The target is a germin-like protein from the BOP clade of grasses.

Target sequence: MELDVAEWPGVNTLGVSMNRVDFAPGGTNPPHVHPRATEVGIVLRGELLVGIIGTLDTGNRYYSKVVHAGETFVIPRGLMHFQFNVGKTEATMVVSFNSQNPGIVFVPLTLFGSNPPIPTPVLVKALRVDTGVVELLKSKFTGGY

Starting binder sequence: MRLFLDEDDVEELKRALREGDDRRAERVARRMERKFRRRLGWRVRTRLEARRLFGGDVYIYHLTFV

Here is the predicted structure of the unmutated complex.
Amino acid sequence: MELDVAEWPGVNTLGVSMNRVDFAPGGTNPPHVHPRATEVGIVLRGELLVGIIGTLDTGNRYYSKVVHAGETFVIPRGLMHFQFNVGKTEATMVVSFNSQNPGIVFVPLTLFGSNPPIPTPVLVKALRVDTGVVELLKSKFTGGY
Amino acid sequence: MRLFLDEDDVEELKRALREGDDRRAERVARRMERKFRRRLGWRVRTRLEARRLFGGDVYIYHLTFV
Repeated sequence: MELDVAEWPGVNTLGVSMNRVDFAPGGTNPPHVHPRATEVGIVLRGELLVGIIGTLDTGNRYYSKVVHAGETFVIPRGLMHFQFNVGKTEATMVVSFNSQNPGIVFVPLTLFGSNPPIPTPVLVKALRVDTGVVELLKSKFTGGY
Repeated sequence: MRLFLDEDDVEELKRALREGDDRRAERVARRMERKFRRRLGWRVRTRLEARRLFGGDVYIYHLTFV
């Protein structure tokens, strides 16, 4: 890893990073969180459904918008969100983070693909489903995404 | 053509990632970094890391700056 702070004094001083993200038609960047950064994005090509879920004290309110080429969106730090390509061609976005290390937590992967796994009884209670449903979901994530 | 990054490089990098050709992916990523740094016009170091996710439904090109 060439981003080792010990080898690169000042690597963490700029406080920003960026992604370009390309989506196949129907492609989904699944529900996820950036725990250490706010995200500001612009769609460069195509159209993306961008969804954000607010906190419990806001009633887990779901906000969404189809963001077209040239339009922008903001994901406040810590909120769960996703992007989904609603078009028939490839979509592209560029996003900036106010951290050089925003982090990422993919929610389905954390619930069903953690290492070691969350005990099934915990998820049975949390999701209000039978053991068989939890084990099926876990089987979908044994290799990650 | 460029859409934030050079599109010919993006296609080459996508191909290398699909094929598991790590050496080619690394060469292309370093070339993309150099092109990006030239466009910035600064003496800021840039690192590009690319990932193929979700069976190829999504590609992420992550850039960090020093």

All structures and effects described here are computed predictions, and none has been checked by experiment.

## Round 1: F54A+F65M

F54A+F65M is predicted to be harmful. In a binder loop, Phe54 rests against target Pro30, Phe106 and Tyr145, whereas alanine reaches only Tyr145, adding a backbone hydrogen bond to it. On the binder's second strand, Met65 keeps target Ser17 and Met18 but loses Val16. Reduced nonpolar contact may be the cost, and the starting design remains the incumbent.

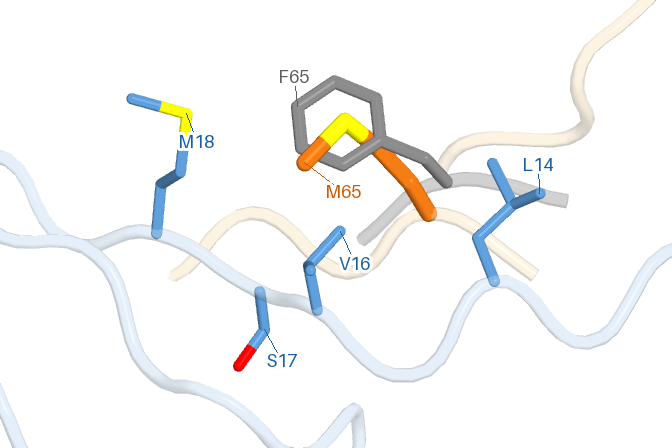
F65M near target Val16, Ser17 and Met18, with the old side chain gray, the new one orange and target residues blue. Throughout, dashed lines are the polar contacts of just the one model drawn; the description keeps to bonds found in a majority of the models.

## Round 2: V58L+V66Q

Predicted binding is improved by V58L+V66Q, and both substitutions are carried forward. Val58, on the binder's second strand, touches target Phe23, and the longer leucine also reaches Val21 and Asn29. Binder Gln66 only grazes the target, so fuller packing at 58 is the likelier explanation.

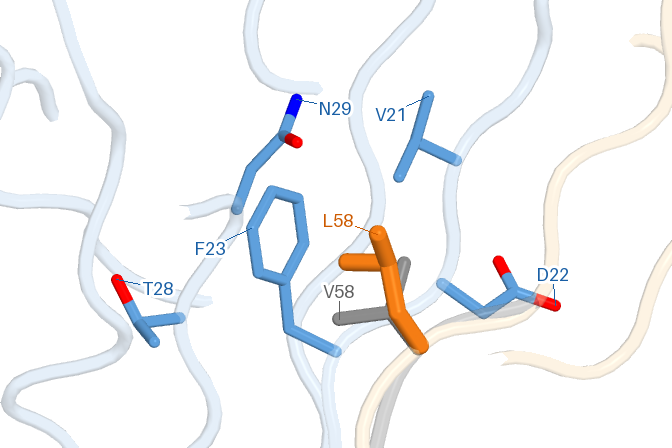
V58L with target Val21, Phe23 and Asn29.

## Round 3: M1S+F4L+K35D+F54M

The predicted effect of M1S+F4L+K35D+F54M is positive, making this the new incumbent. Binder loop residue Leu4 keeps target Met18 and Val94 but gives up Arg20. Met54 keeps target Pro30 and Tyr145 but gives up Phe106, while binder Asp57 gains packing against target Ala24. Positions 1 and 35 make no lasting contact. The contacts do not single out a cause.

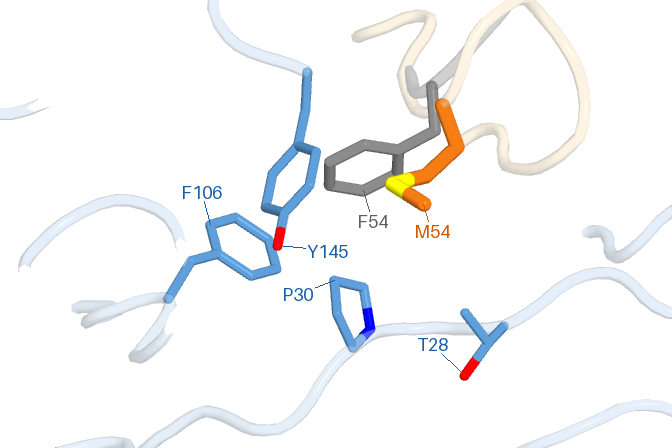
F54M with target Pro30, Phe106 and Tyr145.

## Round 4: L3Y+E7Q+R45F+L53E

L3Y+E7Q+R45F+L53E is predicted to be strongly deleterious and is discarded. Glu7, in the binder's first helix, forms salt bridges with target Arg20 and Arg45, whereas uncharged glutamine offers only a hydrogen bond to Arg20. On the first strand, Glu53 largely loses leucine's packing against target Tyr145. Either loss could matter. Binder Tyr3 keeps leucine's partners, and binder position 45 stays clear of the target.

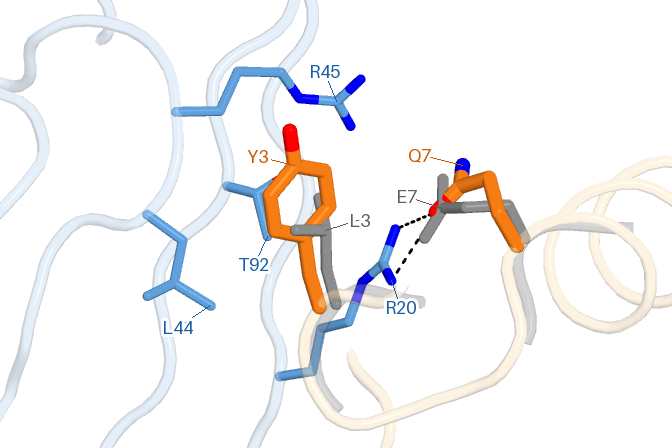
L3Y+E7Q with target Arg20, Leu44, Arg45 and Thr92.

## Round 5: F65M

On its own, F65M is predicted to be harmless but brings no gain, so Phe65 stays. Both side chains lie against target Val16, Ser17 and Met18, suggesting that an aromatic ring is optional here. This points to F54A as the problem in round 1, although the background has since changed.

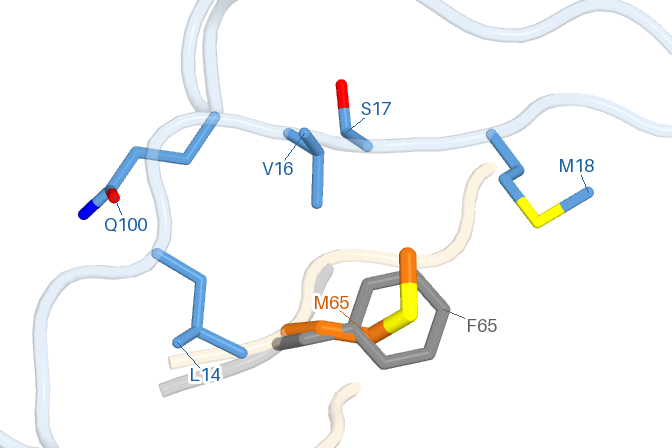
F65M with target Val16, Ser17 and Met18.

## Round 6: R37E+M54F

With R37E+M54F, predicted binding is reduced, and the incumbent stands. Phe54 regains target Phe106, but binder Asp57 loses its packing against target Ala24. The bulky ring may shift the neighboring strand. Position 37, in the binder's second helix, has no stable target contact, yet its charge reversal could also contribute.

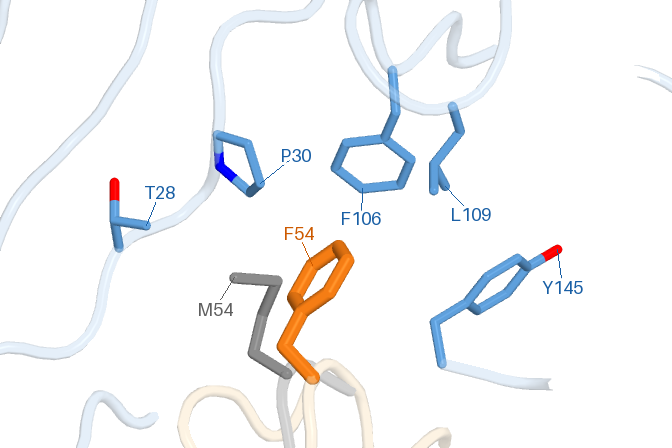
M54F with target Pro30, Phe106 and Tyr145.

## Round 7: L3Q+E7L+Y59R+F65R

L3Q+E7L+Y59R+F65R is predicted to be very harmful and is dropped. No reliable bound arrangement emerges, so only the old contacts offer clues. The binder gives up nonpolar side chains at 3 and 65, and the acid that pairs with target Arg20 and Arg45. It also gains a charge at 59, whose backbone bonds to target Asp22. The blame cannot be divided.

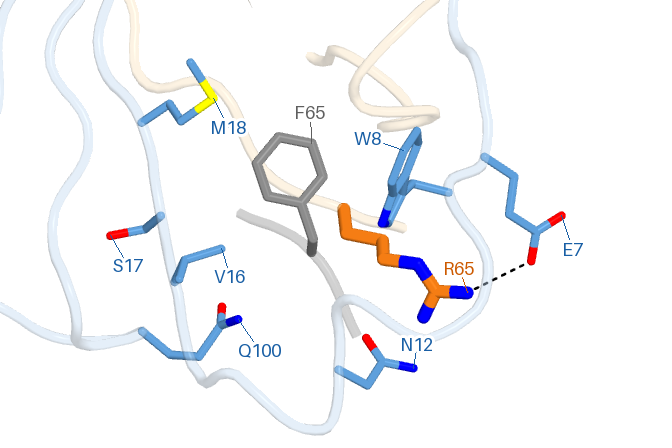
F65R with target Val16, Ser17 and Met18.

## Round 8: Y61D

The predicted effect of Y61D is sharply negative, so tyrosine stays. Midway along the binder's second strand, Tyr61 pairs its backbone with target Arg20, packs against Arg20 and Asp22, and hydrogen-bonds to Asp22. With aspartate, the model cannot place the binder with confidence. Losing the ring and bringing a negative charge near target Asp22 probably both hurt.

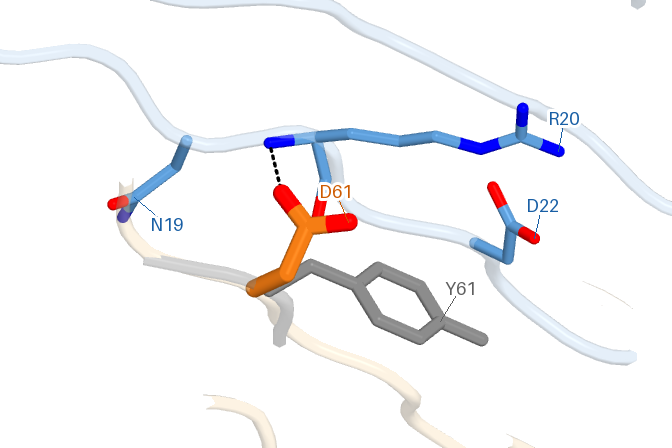
Y61D with target Asn19, Arg20 and Asp22.

## Round 9: L3Y+T64I

L3Y+T64I is predicted to be deleterious and is not kept. Like leucine, binder Tyr3 lies against target Leu44, Arg45 and Thr92 and makes a backbone hydrogen bond to Arg20. Binder Ile64, like threonine, merely brushes target Ser17 and Gln100. These unchanged contacts leave the decline unexplained.

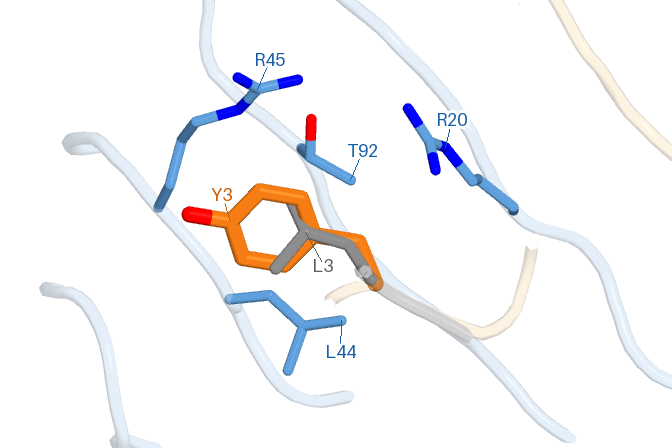
L3Y with target Arg20, Leu44, Arg45 and Thr92.

## Round 10: L53F+L58N+I60L+L63F

Predicted binding is reduced with L53F+L58N+I60L+L63F, leaving the incumbent in place. Binder Asn58 hydrogen-bonds to the backbone of target Thr28 but loses Val21 and Asn29, and binder Leu60 also loses Val21. Phe53 moves onto target Val21 and Asn29, abandoning Tyr145, while Phe63 adds packing against target Met18. The new contacts apparently fail to replace what Leu53, Leu58 and Ile60 provide.

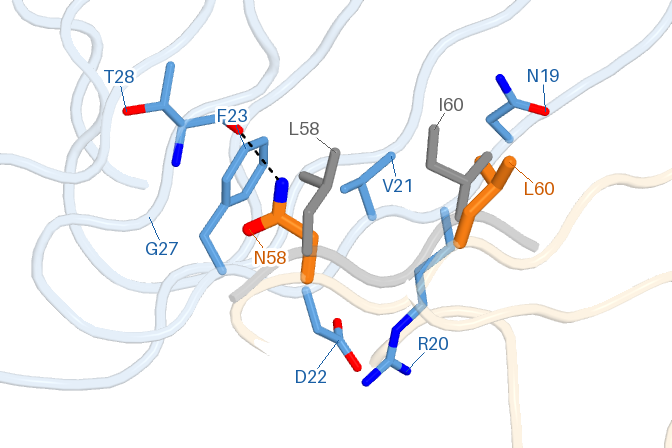
L58N+I60L with target Asn19, Val21, Phe23 and Thr28.

## Round 11: R45H+Q66K

R45H+Q66K leaves predicted binding essentially unchanged and is not adopted. Binder position 45 makes no lasting contact with either side chain. At the binder's C-terminus, Lys66 settles against target Asn12, which glutamine only skims in this comparison. Both positions appear peripheral.

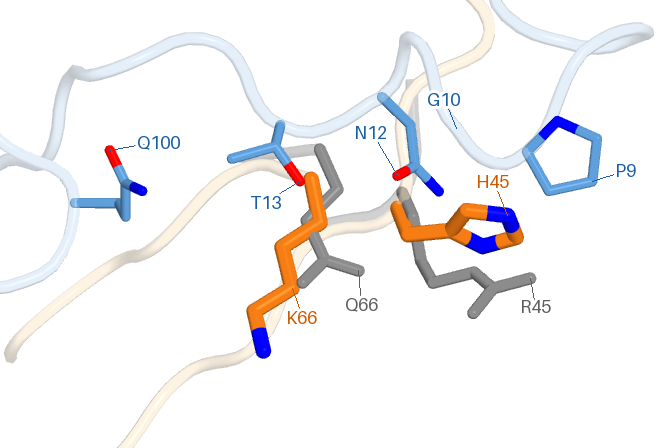
R45H+Q66K with target Gly10, Asn12 and Thr13.

## Round 12: W42G

W42G is predicted to be beneficial and joins the incumbent. Trp42 sits in a binder loop without a stable target contact, and glycine only just reaches target Glu2, so direct contacts do not explain the gain. Glycine may let the loop adopt a more favorable shape.

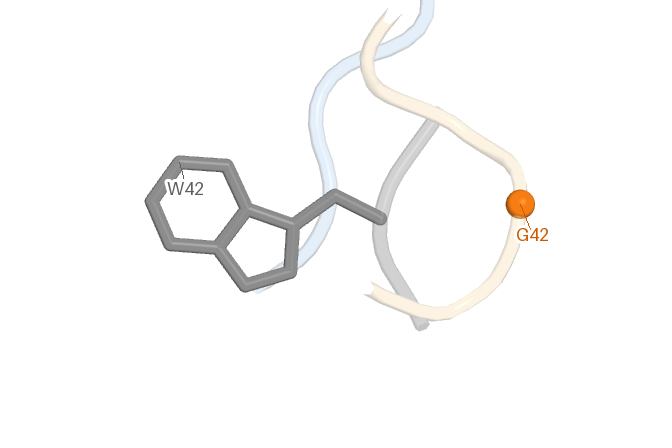
W42G, with the old binder laid onto the new pose and no target residue close enough to be drawn.

## Round 13: L3E+L4A+R43Y+M54F

For L3E+L4A+R43Y+M54F, the predicted effect is strongly negative, and the set is rejected. Binder Glu3 loses target Arg20, Leu44 and Thr92, and Ala4 loses target Met18 and Val94, probably removing a nonpolar anchor. Binder Tyr43 lacks arginine's contact with target Glu2. Phe54 reaches target Phe106 again, but binder Asp57 and Leu58 lose packing against target Ala24 and Val21, respectively.

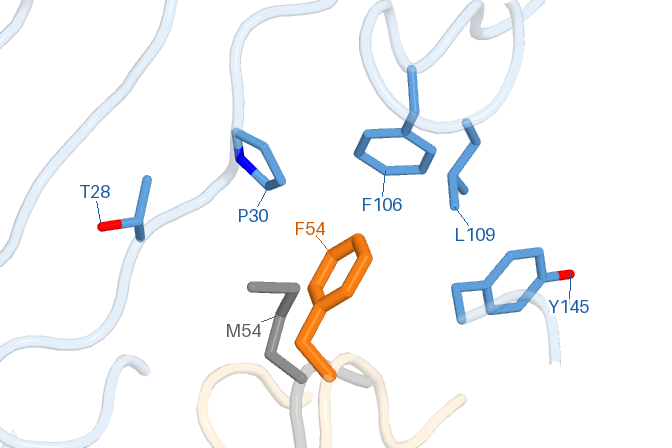
M54F with target Pro30, Phe106 and Tyr145.

## Round 14: M54F+L58V+T64I+Q66R

Predicted binding is greatly reduced by M54F+L58V+T64I+Q66R, and none of these is retained. The shorter binder Val58 touches target Gly27 but loses Val21 and Asn29, consistent with round 2. Phe54 gains no partner, and binder Asp57 again loses packing against target Ala24. Ile64 and Arg66 loosen their hold on target Gln100 and Asn12, respectively. Several losses along the strand may add up.

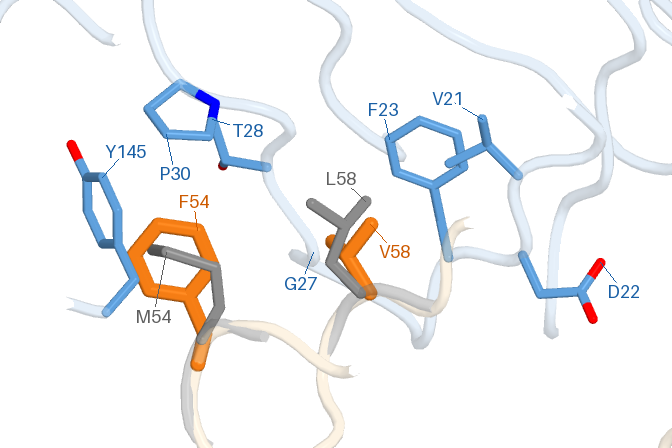
M54F+L58V with target Val21, Phe23, Pro30 and Tyr145.

## Round 15: L5F+R43I

L5F+R43I is predicted to be harmful, so the incumbent is unchanged. Binder Phe5 lies against target Arg20 just as leucine does, while binder loop residue Ile43 loses arginine's contact with target Glu2. A positive side chain plausibly suits this acidic neighbor, though neither substitution is tested alone.

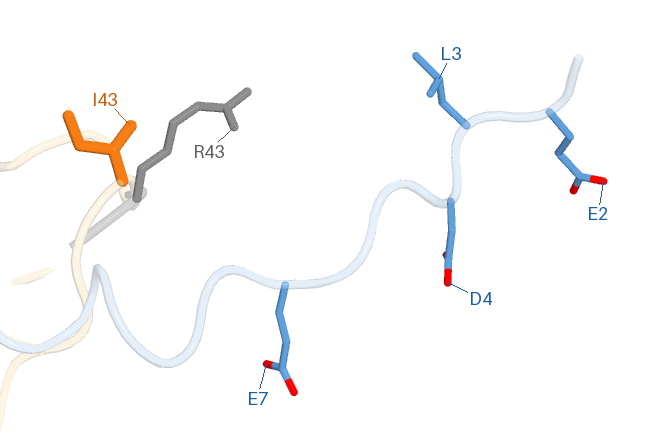
R43I with target Glu2, Leu3, Asp4 and Glu7.

## Round 16: L4W+K14N+L63I+Q66Y

The predicted effect of L4W+K14N+L63I+Q66Y is negative, and the set is left behind. Lys14, in the binder's first helix, forms salt bridges with target Asp22 and Glu90, which the shorter, uncharged asparagine loses. This is a likely cost. Binder Tyr61 also loses a hydrogen bond to target Asp22, and Ile63 stops packing against target Met18. Trp4 adds target Arg20, while Tyr66 trades target Asn12 for Pro9.

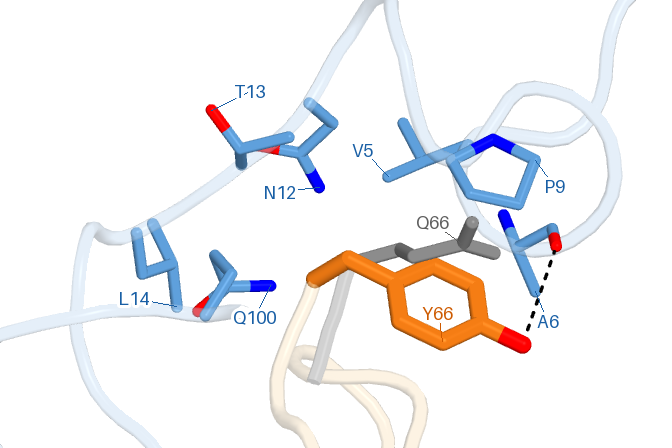
Q66Y with target Pro9, Asn12 and Thr13.

## Round 17: K14R

K14R is predicted to be neutral, and Lys14 is kept. Arginine preserves the salt bridges with target Asp22 and Glu90. It approaches the like-charged target Arg20 and Arg45, while binder Glu11 is no longer close to the like-charged target Glu90. These effects may offset each other.

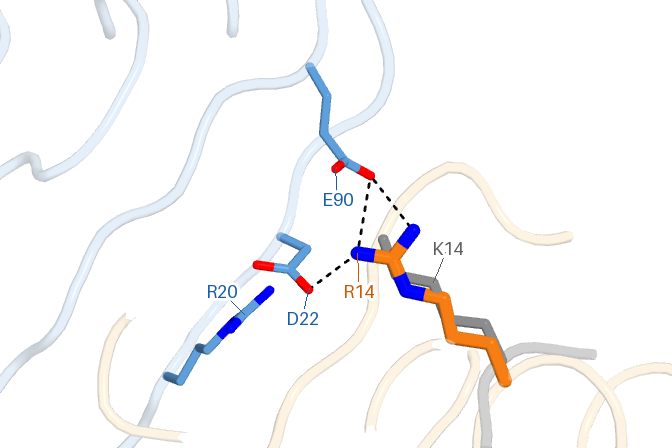
K14R with target Arg20, Asp22 and Glu90.

## The final design

The best design is the incumbent from round 12, carrying M1S+F4L+K35D+W42G+F54M+V58L+V66Q. Its predicted binding is greatly improved over the start, and its interface is modelled with confidence.

Final binder sequence: SRLLLDEDDVEELKRALREGDDRRAERVARRMERDFRRRLGGRVRTRLEARRLMGGDLYIYHLTFQ

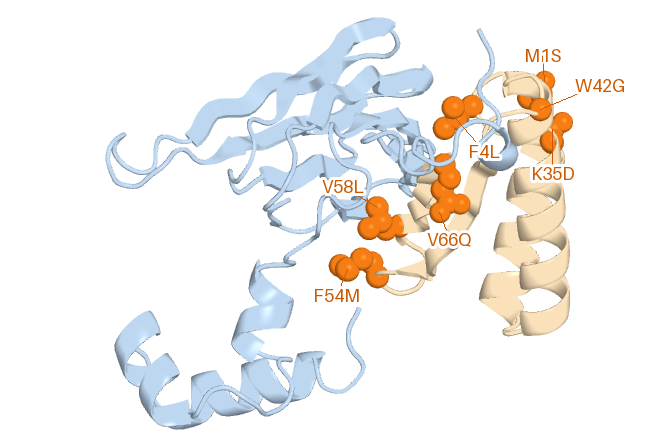
The final complex, with the target pale blue, the binder pale orange and side chains that differ from the start as orange spheres.

## What this target wants

The predictions favor a binder strand, residues 57 to 63, that pairs its backbone with target Met18, Arg20, Asp22 and Ala24. Along it, they favor Tyr61 over target Arg20 and Asp22, with Leu58 and Ile60 covering target Val21. At binder position 65, phenylalanine and methionine serve about equally.

On the flanks, the preferred designs place binder Leu3 against target Leu44 and Thr92, Leu4 against Met18 and Val94, and Leu53 and Met54 against Tyr145. They also match charges, with binder Glu7 facing target Arg20 and Arg45, lysine or arginine at 14 facing Asp22 and Glu90, and Arg43 near Glu2. Glycine is favored over tryptophan at binder position 42.

The clearest thing to avoid is aspartate at binder position 61. Evidence from combined substitutions also argues against shrinking the nonpolar anchors or making them polar, removing the paired charges, and restoring phenylalanine at 54.